Engineer: The target is a VOC family protein from Pectobacterium: MNSPATQGVHHIGLVVSALEESSYFFTSLLGWKEVKRKEDYPAIFVSDGTVMLTLWQVQTSEPVPFDRKNNVGLHHLAIKIDNKAVLFKLFEKLSAHNINIEFAPSLINDGPAMHMMCYEPSGIRIEFYWSGQ

The starting nanobody, numbered sequentially along its chain, is: QVQLVETGGGSVQAGDSLTLSCAASERISSINLLGWYRQVPGKEREPVAALYLVTDSTNYADSVEGRFTISRDNAKNTMYLRMSSLKPEDTAVYYCAALKEVRDDGFEWYWGQGTQVTVSS

Predicted structure:
Amino acid sequence: MNSPATQGVHHIGLVVSALEESSYFFTSLLGWKEVKRKEDYPAIFVSDGTVMLTLWQVQTSEPVPFDRKNNVGLHHLAIKIDNKAVLFKLFEKLSAHNINIEFAPSLINDGPAMHMMCYEPSGIRIEFYWSGQ
Amino acid sequence: QVQLVETGGGSVQAGDSLTLSCAASERISSINLLGWYRQVPGKEREPVAALYLVTDSTNYADSVEGRFTISRDNAKNTMYLRMSSLKPEDTAVYYCAALKEVRDDGFEWYWGQGTQVTVSS
């Protein structure tokens, strides 16, 4: 095979415990837009025009929390950032909205790439990554 | 299957305006997201502008905000990108794209073949 059989990620489905709050994080705080809403599940699908996330309300009143250390599954989700200024502006906005910041924008090794890490309202670990380009 | 055809590309001078058109083979009112993307050789394709039909809203890349306007004409099944105050940095192949639900919870991306825009200083 002279090239990969696949062409990247089509979408990522996430189970969330706080559907409207998680949707708000992506739409109001990150500037993404709602693509579809399912009233019966419920679920909300959001996109930034490049990737789509499908957010699905957990189906129990006693959900098992996100736990990257003990649960096989997602360790974190990394989302591209266009430039350094956007990364810092996003950090200020998320902090002002009491988003749980794991660490502020910092260099990856010797740089120039930078990243930050936070938890969206349902506790899923989100990375924002600027490649330095 | 949605077929998309871009037109309107060409060579212009910095400061000029140009309008790209994207004709769709299906009603655009049935599409979840319509967008313009661009690619410079050797770089990843990047978003330029998008229409989100569920919310009737738009997004623009920071680099084009205030200069580019995305719009649609549902009767003609056509999306447009009006580009003004063009810069040499806007030189790229421009693609239109559609994200459409093709079955319950199944989505597909459809891409045009691209149209070249070249902006000379």

Analyst: All structures and outcomes here are computed predictions, with no experimental check.

Engineer: What happens with the binder edits Y52G, T58V and F107E?

Analyst: They are expected to hurt, and the binder has no reliable placement. Y52 in CDR2 originally packs against target K33 and S47 and hydrogen bonds to the backbone of D48 and G49. F107 in CDR3 rests on target K36, F45 and M52, while T58 only grazes K33. Losing both rings probably matters most.

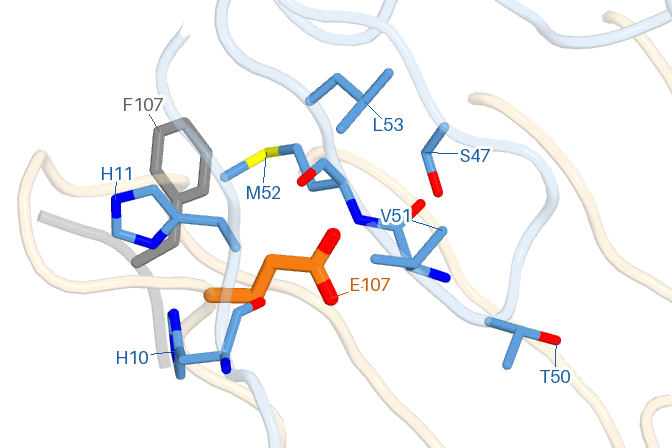
F107E, overlaid on the earlier pose near target H10, S47 and M52, with old side chains gray, new ones orange and the target blue. Throughout, dashed lines are the polar contacts of just the one model drawn; some don't hold up in repeat predictions, and the text doesn't count them.

Engineer: How about E101D and D105E in CDR3?

Analyst: That is a predicted loss, with no dependable pose. Binder E101 forms a salt bridge with target K36, and D105 with K36 and K38. The edits preserve charge but shorten one side chain and lengthen the other, so reach may matter.

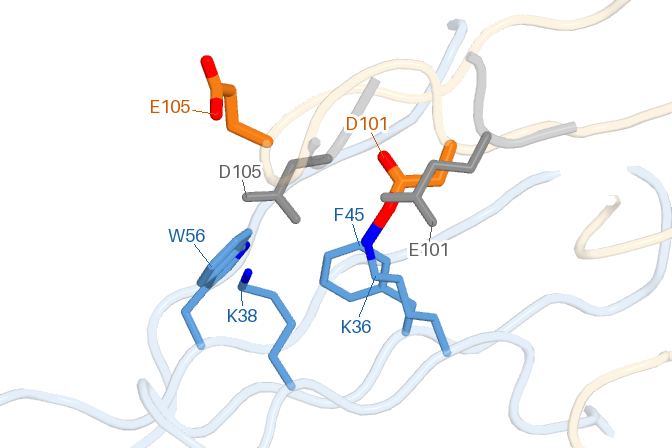
D105E and E101D beside target K36, K38 and F45.

Engineer: And Y52W with D105E?

Analyst: The pair is computed to be unfavorable, and placement is uncertain. Tryptophan may crowd the site by target S47, D48 and G49, or the longer acid may sit poorly against the lysines. Neither edit is isolated.

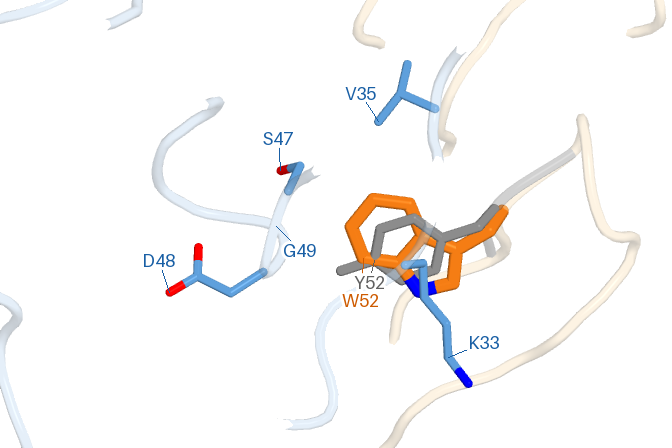
Y52W near target K33, S47, D48 and G49.

Engineer: What do D105S, F107R and W109M do to CDR3?

Analyst: They are expected to hurt, leaving no clear binding mode. Serine cannot keep the salt bridges of D105, and arginine puts positive charge where F107 meets target K36, F45 and M52. Binder W109 only brushes target H10 and G49, so it seems a lesser suspect.

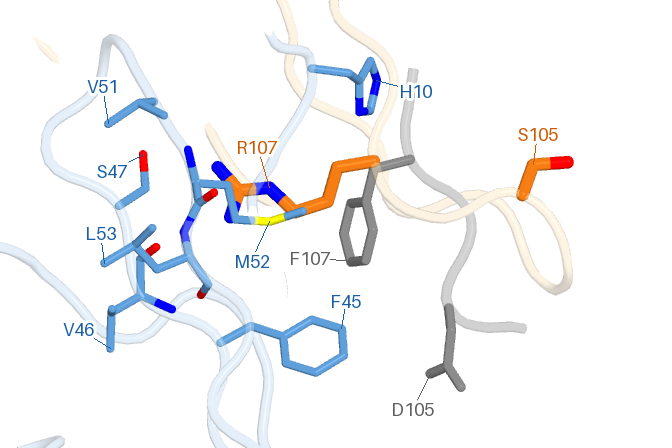
F107R and D105S, overlaid on the earlier pose near target H10, F45 and M52.

Engineer: What about S57F with E108G?

Analyst: The result is a predicted loss, without a trustworthy pose. Binder S57 in CDR2 lies against target K33, where a ring may be awkward. E108 hardly contacts target H10, but glycine there could loosen CDR3.

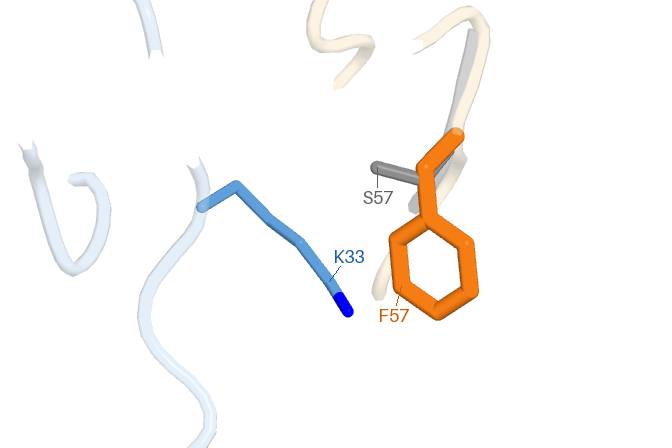
S57F beside target K33.

Engineer: Suppose the binder takes L33V in CDR1 and Y52F in CDR2.

Analyst: That is computed to be unfavorable, and the binder finds no settled position. L33 makes only faint contact with target S47 and G49, and valine is shorter still. Phenylalanine keeps the ring of Y52 but lacks its hydrogen-bonding hydroxyl. Either could be responsible.

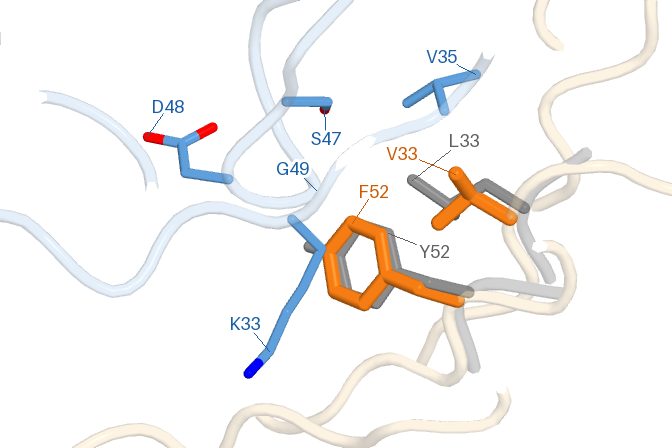
Y52F and L33V near target K33, V35, S47 and G49.

Engineer: How do T55V, S57K and E101F fare?

Analyst: Together they are a predicted loss, with the pose unresolved. Binder T55 in CDR2 just skims target K33 and E34. S57K puts a positive charge beside target K33, and E101F removes a salt bridge to K36. Both plausibly suit this lysine-rich strand poorly.

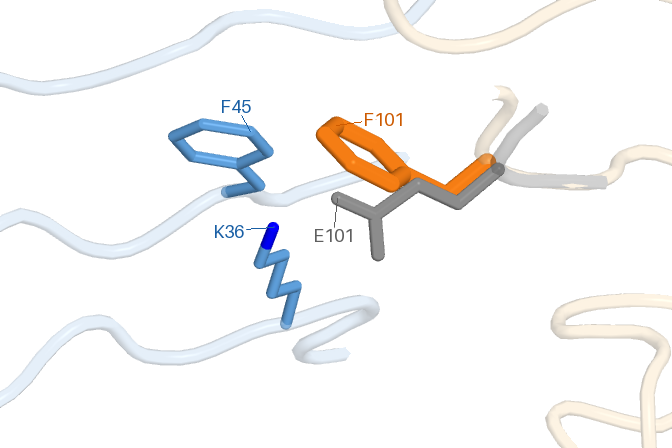
E101F, overlaid on the earlier pose beside target K36 and F45.

Engineer: And T55L with S57W?

Analyst: This design is expected to hurt binding and has no convincing placement. Small polar residues near target K33 and E34 become bulky hydrophobic ones, which may fit badly against those charged side chains.

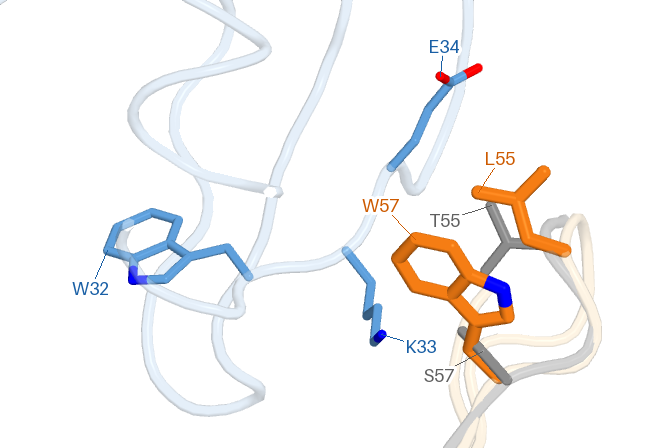
T55L and S57W, overlaid on the earlier pose near target W32, K33 and E34.

Engineer: What comes of L33N, S57N and F107L?

Analyst: They are computed to be unfavorable, and no firm pose emerges. Leucine may cover target F45 and M52 less well than the flat ring of F107. The asparagines confound that reading, since one makes binder position 33 polar and the other alters the contact with target K33.

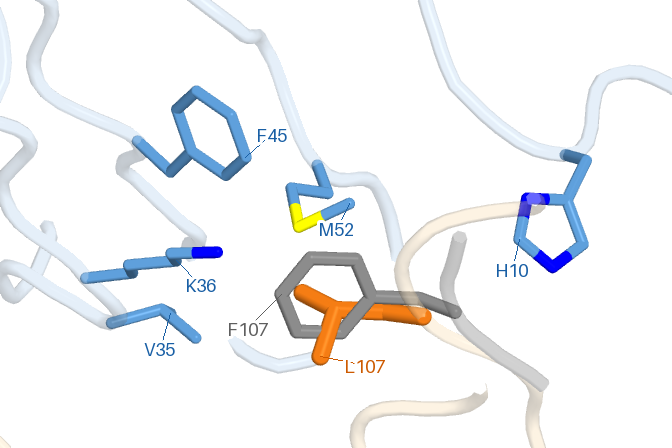
F107L, overlaid on the earlier pose near target K36, F45 and M52.

Engineer: What if F107L comes with Y52N?

Analyst: That is also a predicted loss, with uncertain placement. Asparagine can hydrogen bond, but it lacks the reach and surface that Y52 offers target K33 and S47. Both rings go at once, so their shares cannot be separated.

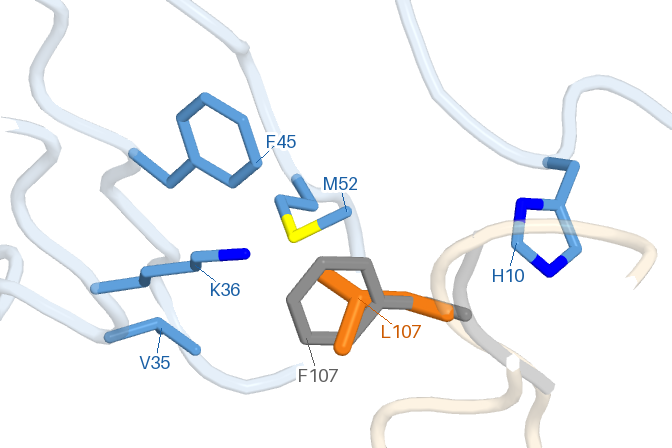
F107L, overlaid on the earlier pose among target H10, K36, F45 and M52.

Engineer: How about Y52T and D104T?

Analyst: Those edits are expected to hurt, leaving the pose in doubt. Threonine is much smaller than the ring packed against target K33 and S47. At binder position 104 in CDR3, it also removes the charge that pairs with target K36 and K38.

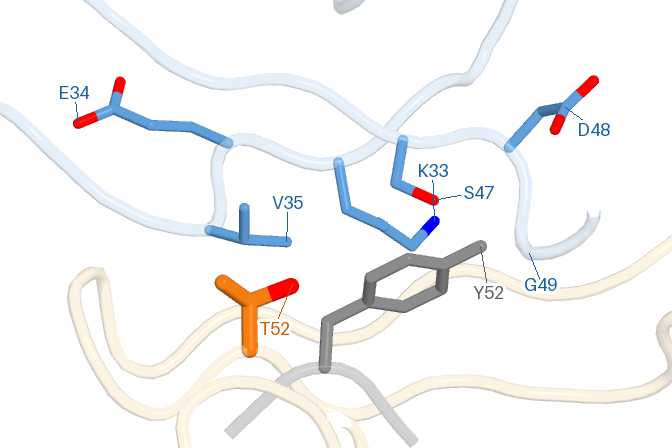
Y52T near target K33, S47, D48 and G49.

Engineer: What does L33I with Y52F give?

Analyst: A predicted gain, making this the best design so far. Binder F52 gives up the tyrosine's hydrogen bonds but packs against target K33, S47, D48 and G49. I33 lightly touches target V35 and S47. Elsewhere, binder N32 loses its hydrogen bond to the target V35 backbone, and framework Y37 stops packing on target G49.

Engineer: How does that compare with L33V and Y52F?

Analyst: The designs differ only at binder position 33, so isoleucine is favored over valine alongside F52. Its faint contacts do not explain why, though it might support the neighboring loops better. Both edits carry forward.

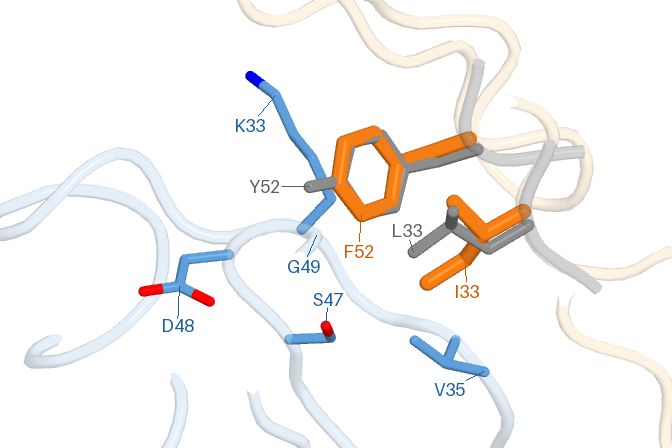
Y52F and L33I near target K33, V35, S47, D48 and G49.

Engineer: On that background, what about I33R and S57T?

Analyst: They bring a large predicted loss and no reliable pose. Arginine puts a long, charged side chain where I33 sits near target V35 and S47, which may disturb the fit. Threonine adds a branch beside target K33 and could contribute too.

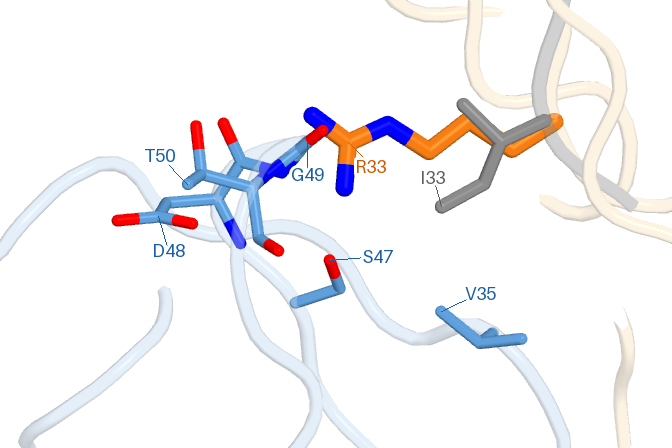
I33R, overlaid on the earlier pose near target V35, S47 and G49.

Engineer: And V54Y, T55V and S57D, all in CDR2?

Analyst: These are expected to help greatly, and all carry forward in the best design so far. Binder V54 packed only on target V35, whereas Y54 lies along the strand over E34, V35, K36 and R37. V55 now packs on target E34. D57 keeps the contact with target K33 and adds a salt bridge, and binder N59 also gains packing on that lysine. Broader coverage and complementary charge probably explain the gain, though no edit earns the credit alone.

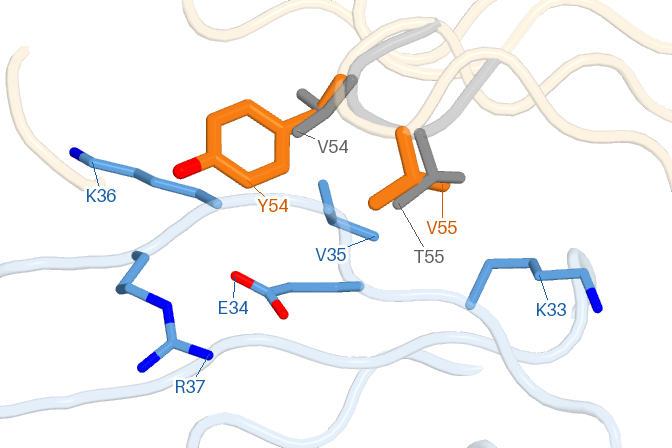
V54Y and T55V along target K33, E34, V35, K36 and R37.

Engineer: What happens with Y54V and D57S, keeping V55?

Analyst: That is computed to be unfavorable. Binder position 54 again packs only on target V35, and S57 touches target K33 without a salt bridge. Binder N32 recovers its hydrogen bond to the V35 backbone, apparently without compensating. So Y54, D57 or both contribute beyond anything V55 supplies.

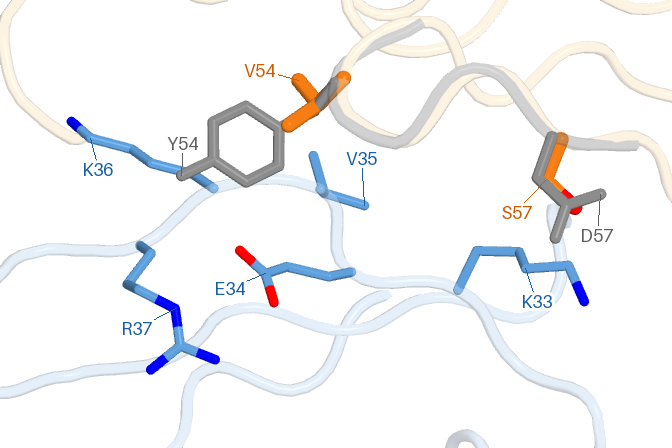
Y54V and D57S along the target strand from K33 to R37.

Engineer: How do I28L, T58I and G106I compare with the best design so far?

Analyst: They are predicted to be about neutral and are not kept. Binder positions 28 in CDR1 and 106 in CDR3 make no lasting target contact before or after, and 58 still only grazes target K33. Binder N32 and Y54 gain hydrogen bonds to the backbone of target V35 and R37 respectively, and binder Y37 packs on target G49, yet these bring no clear benefit.

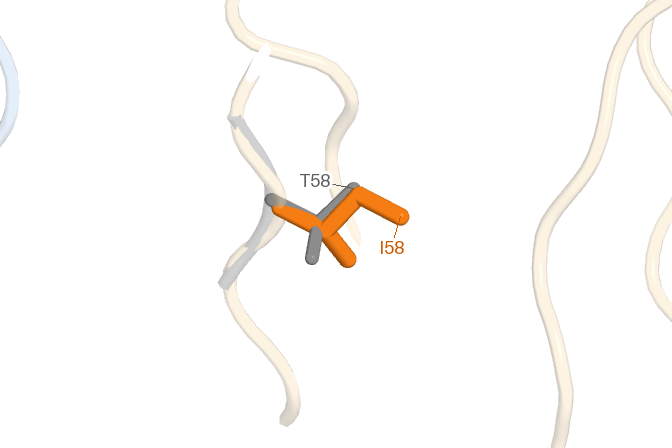
T58I, with no target residue close enough to draw.

Engineer: What about D57S, R103E and F107P?

Analyst: They are expected to hurt badly, with no credible placement. D57S removes the salt bridge to target K33. Proline lacks the aromatic ring that covers target F45 and M52, and it constrains a backbone that hydrogen bonds to target H10. Binder R103 has no persistent target contact, so the contacts say little about reversing its charge.

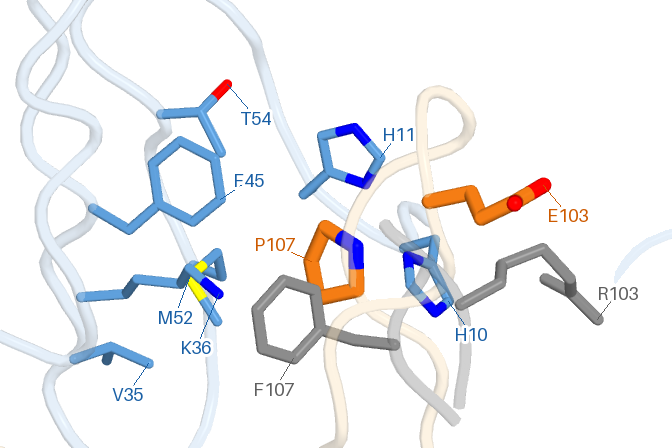
F107P and R103E, with target H10, K36, F45 and M52.

Engineer: And F52I, T58N and D105Y?

Analyst: The combination is computed to be strongly unfavorable, and the pose becomes unreliable. Isoleucine may not reproduce the packing of F52 from target K33 across to G49. Binder D105 bridges to target K36 and K38 and packs on K38 and F45, and tyrosine trades that charge for bulk. T58 is peripheral, so its edit seems a less likely cause.

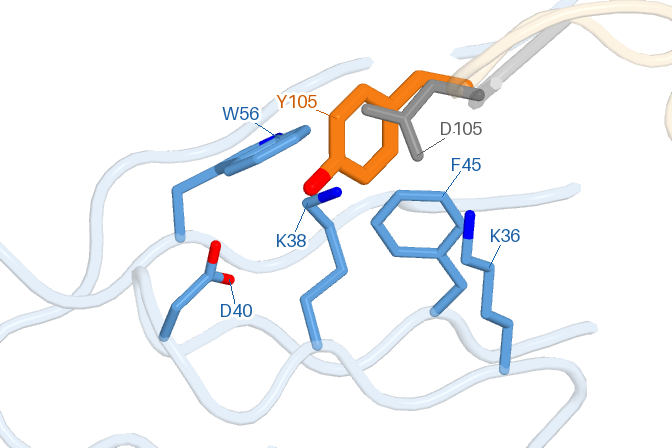
D105Y, overlaid on the earlier pose near target K36, K38 and F45.

Engineer: Which design comes out best overall?

Analyst: The one carrying L33I, Y52F, V54Y, T55V and S57D, a large predicted gain over the start with a confidently modelled interface. Its sequence is: QVQLVETGGGSVQAGDSLTLSCAASERISSINILGWYRQVPGKEREPVAALFLYVDDTNYADSVEGRFTISRDNAKNTMYLRMSSLKPEDTAVYYCAALKEVRDDGFEWYWGQGTQVTVSS

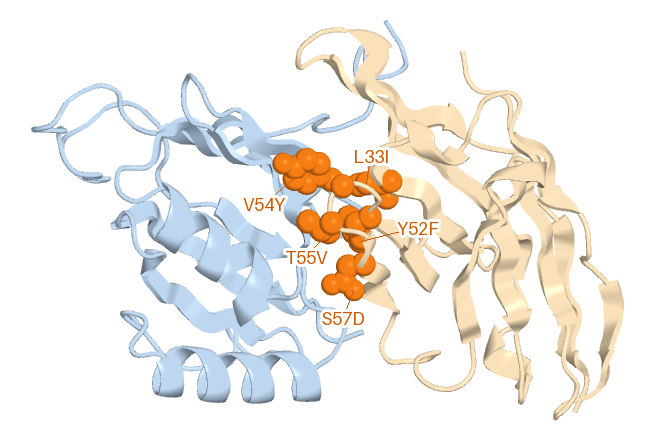
The whole final complex, with the target pale blue, the binder pale orange and side chains that differ from the start as orange spheres.

Engineer: So what does this target want from a binder?

Analyst: The predictions favor acids facing the lysines of the target's K33 to K38 strand. Binder D57 pairs with K33, E101 with K36, and D104 and D105 with K36 and K38. Framework E44 adds a salt bridge to target K80, though it is never varied.

They also favor aromatic rings: binder F52 against target K33 and S47 to G49, Y54 along target E34 to R37, and F107 on target K36, F45 and M52. Compact hydrophobic residues complete the surface, with binder I33 on target V35 and V55 on target E34.

The predictions disfavor designs that remove those rings, neutralize or resize the CDR3 acids, put bulk or positive charge at binder position 57, or place valine or a polar residue at binder position 33. Most of that evidence comes from combined edits, so it supports the overall pattern more firmly than any single substitution.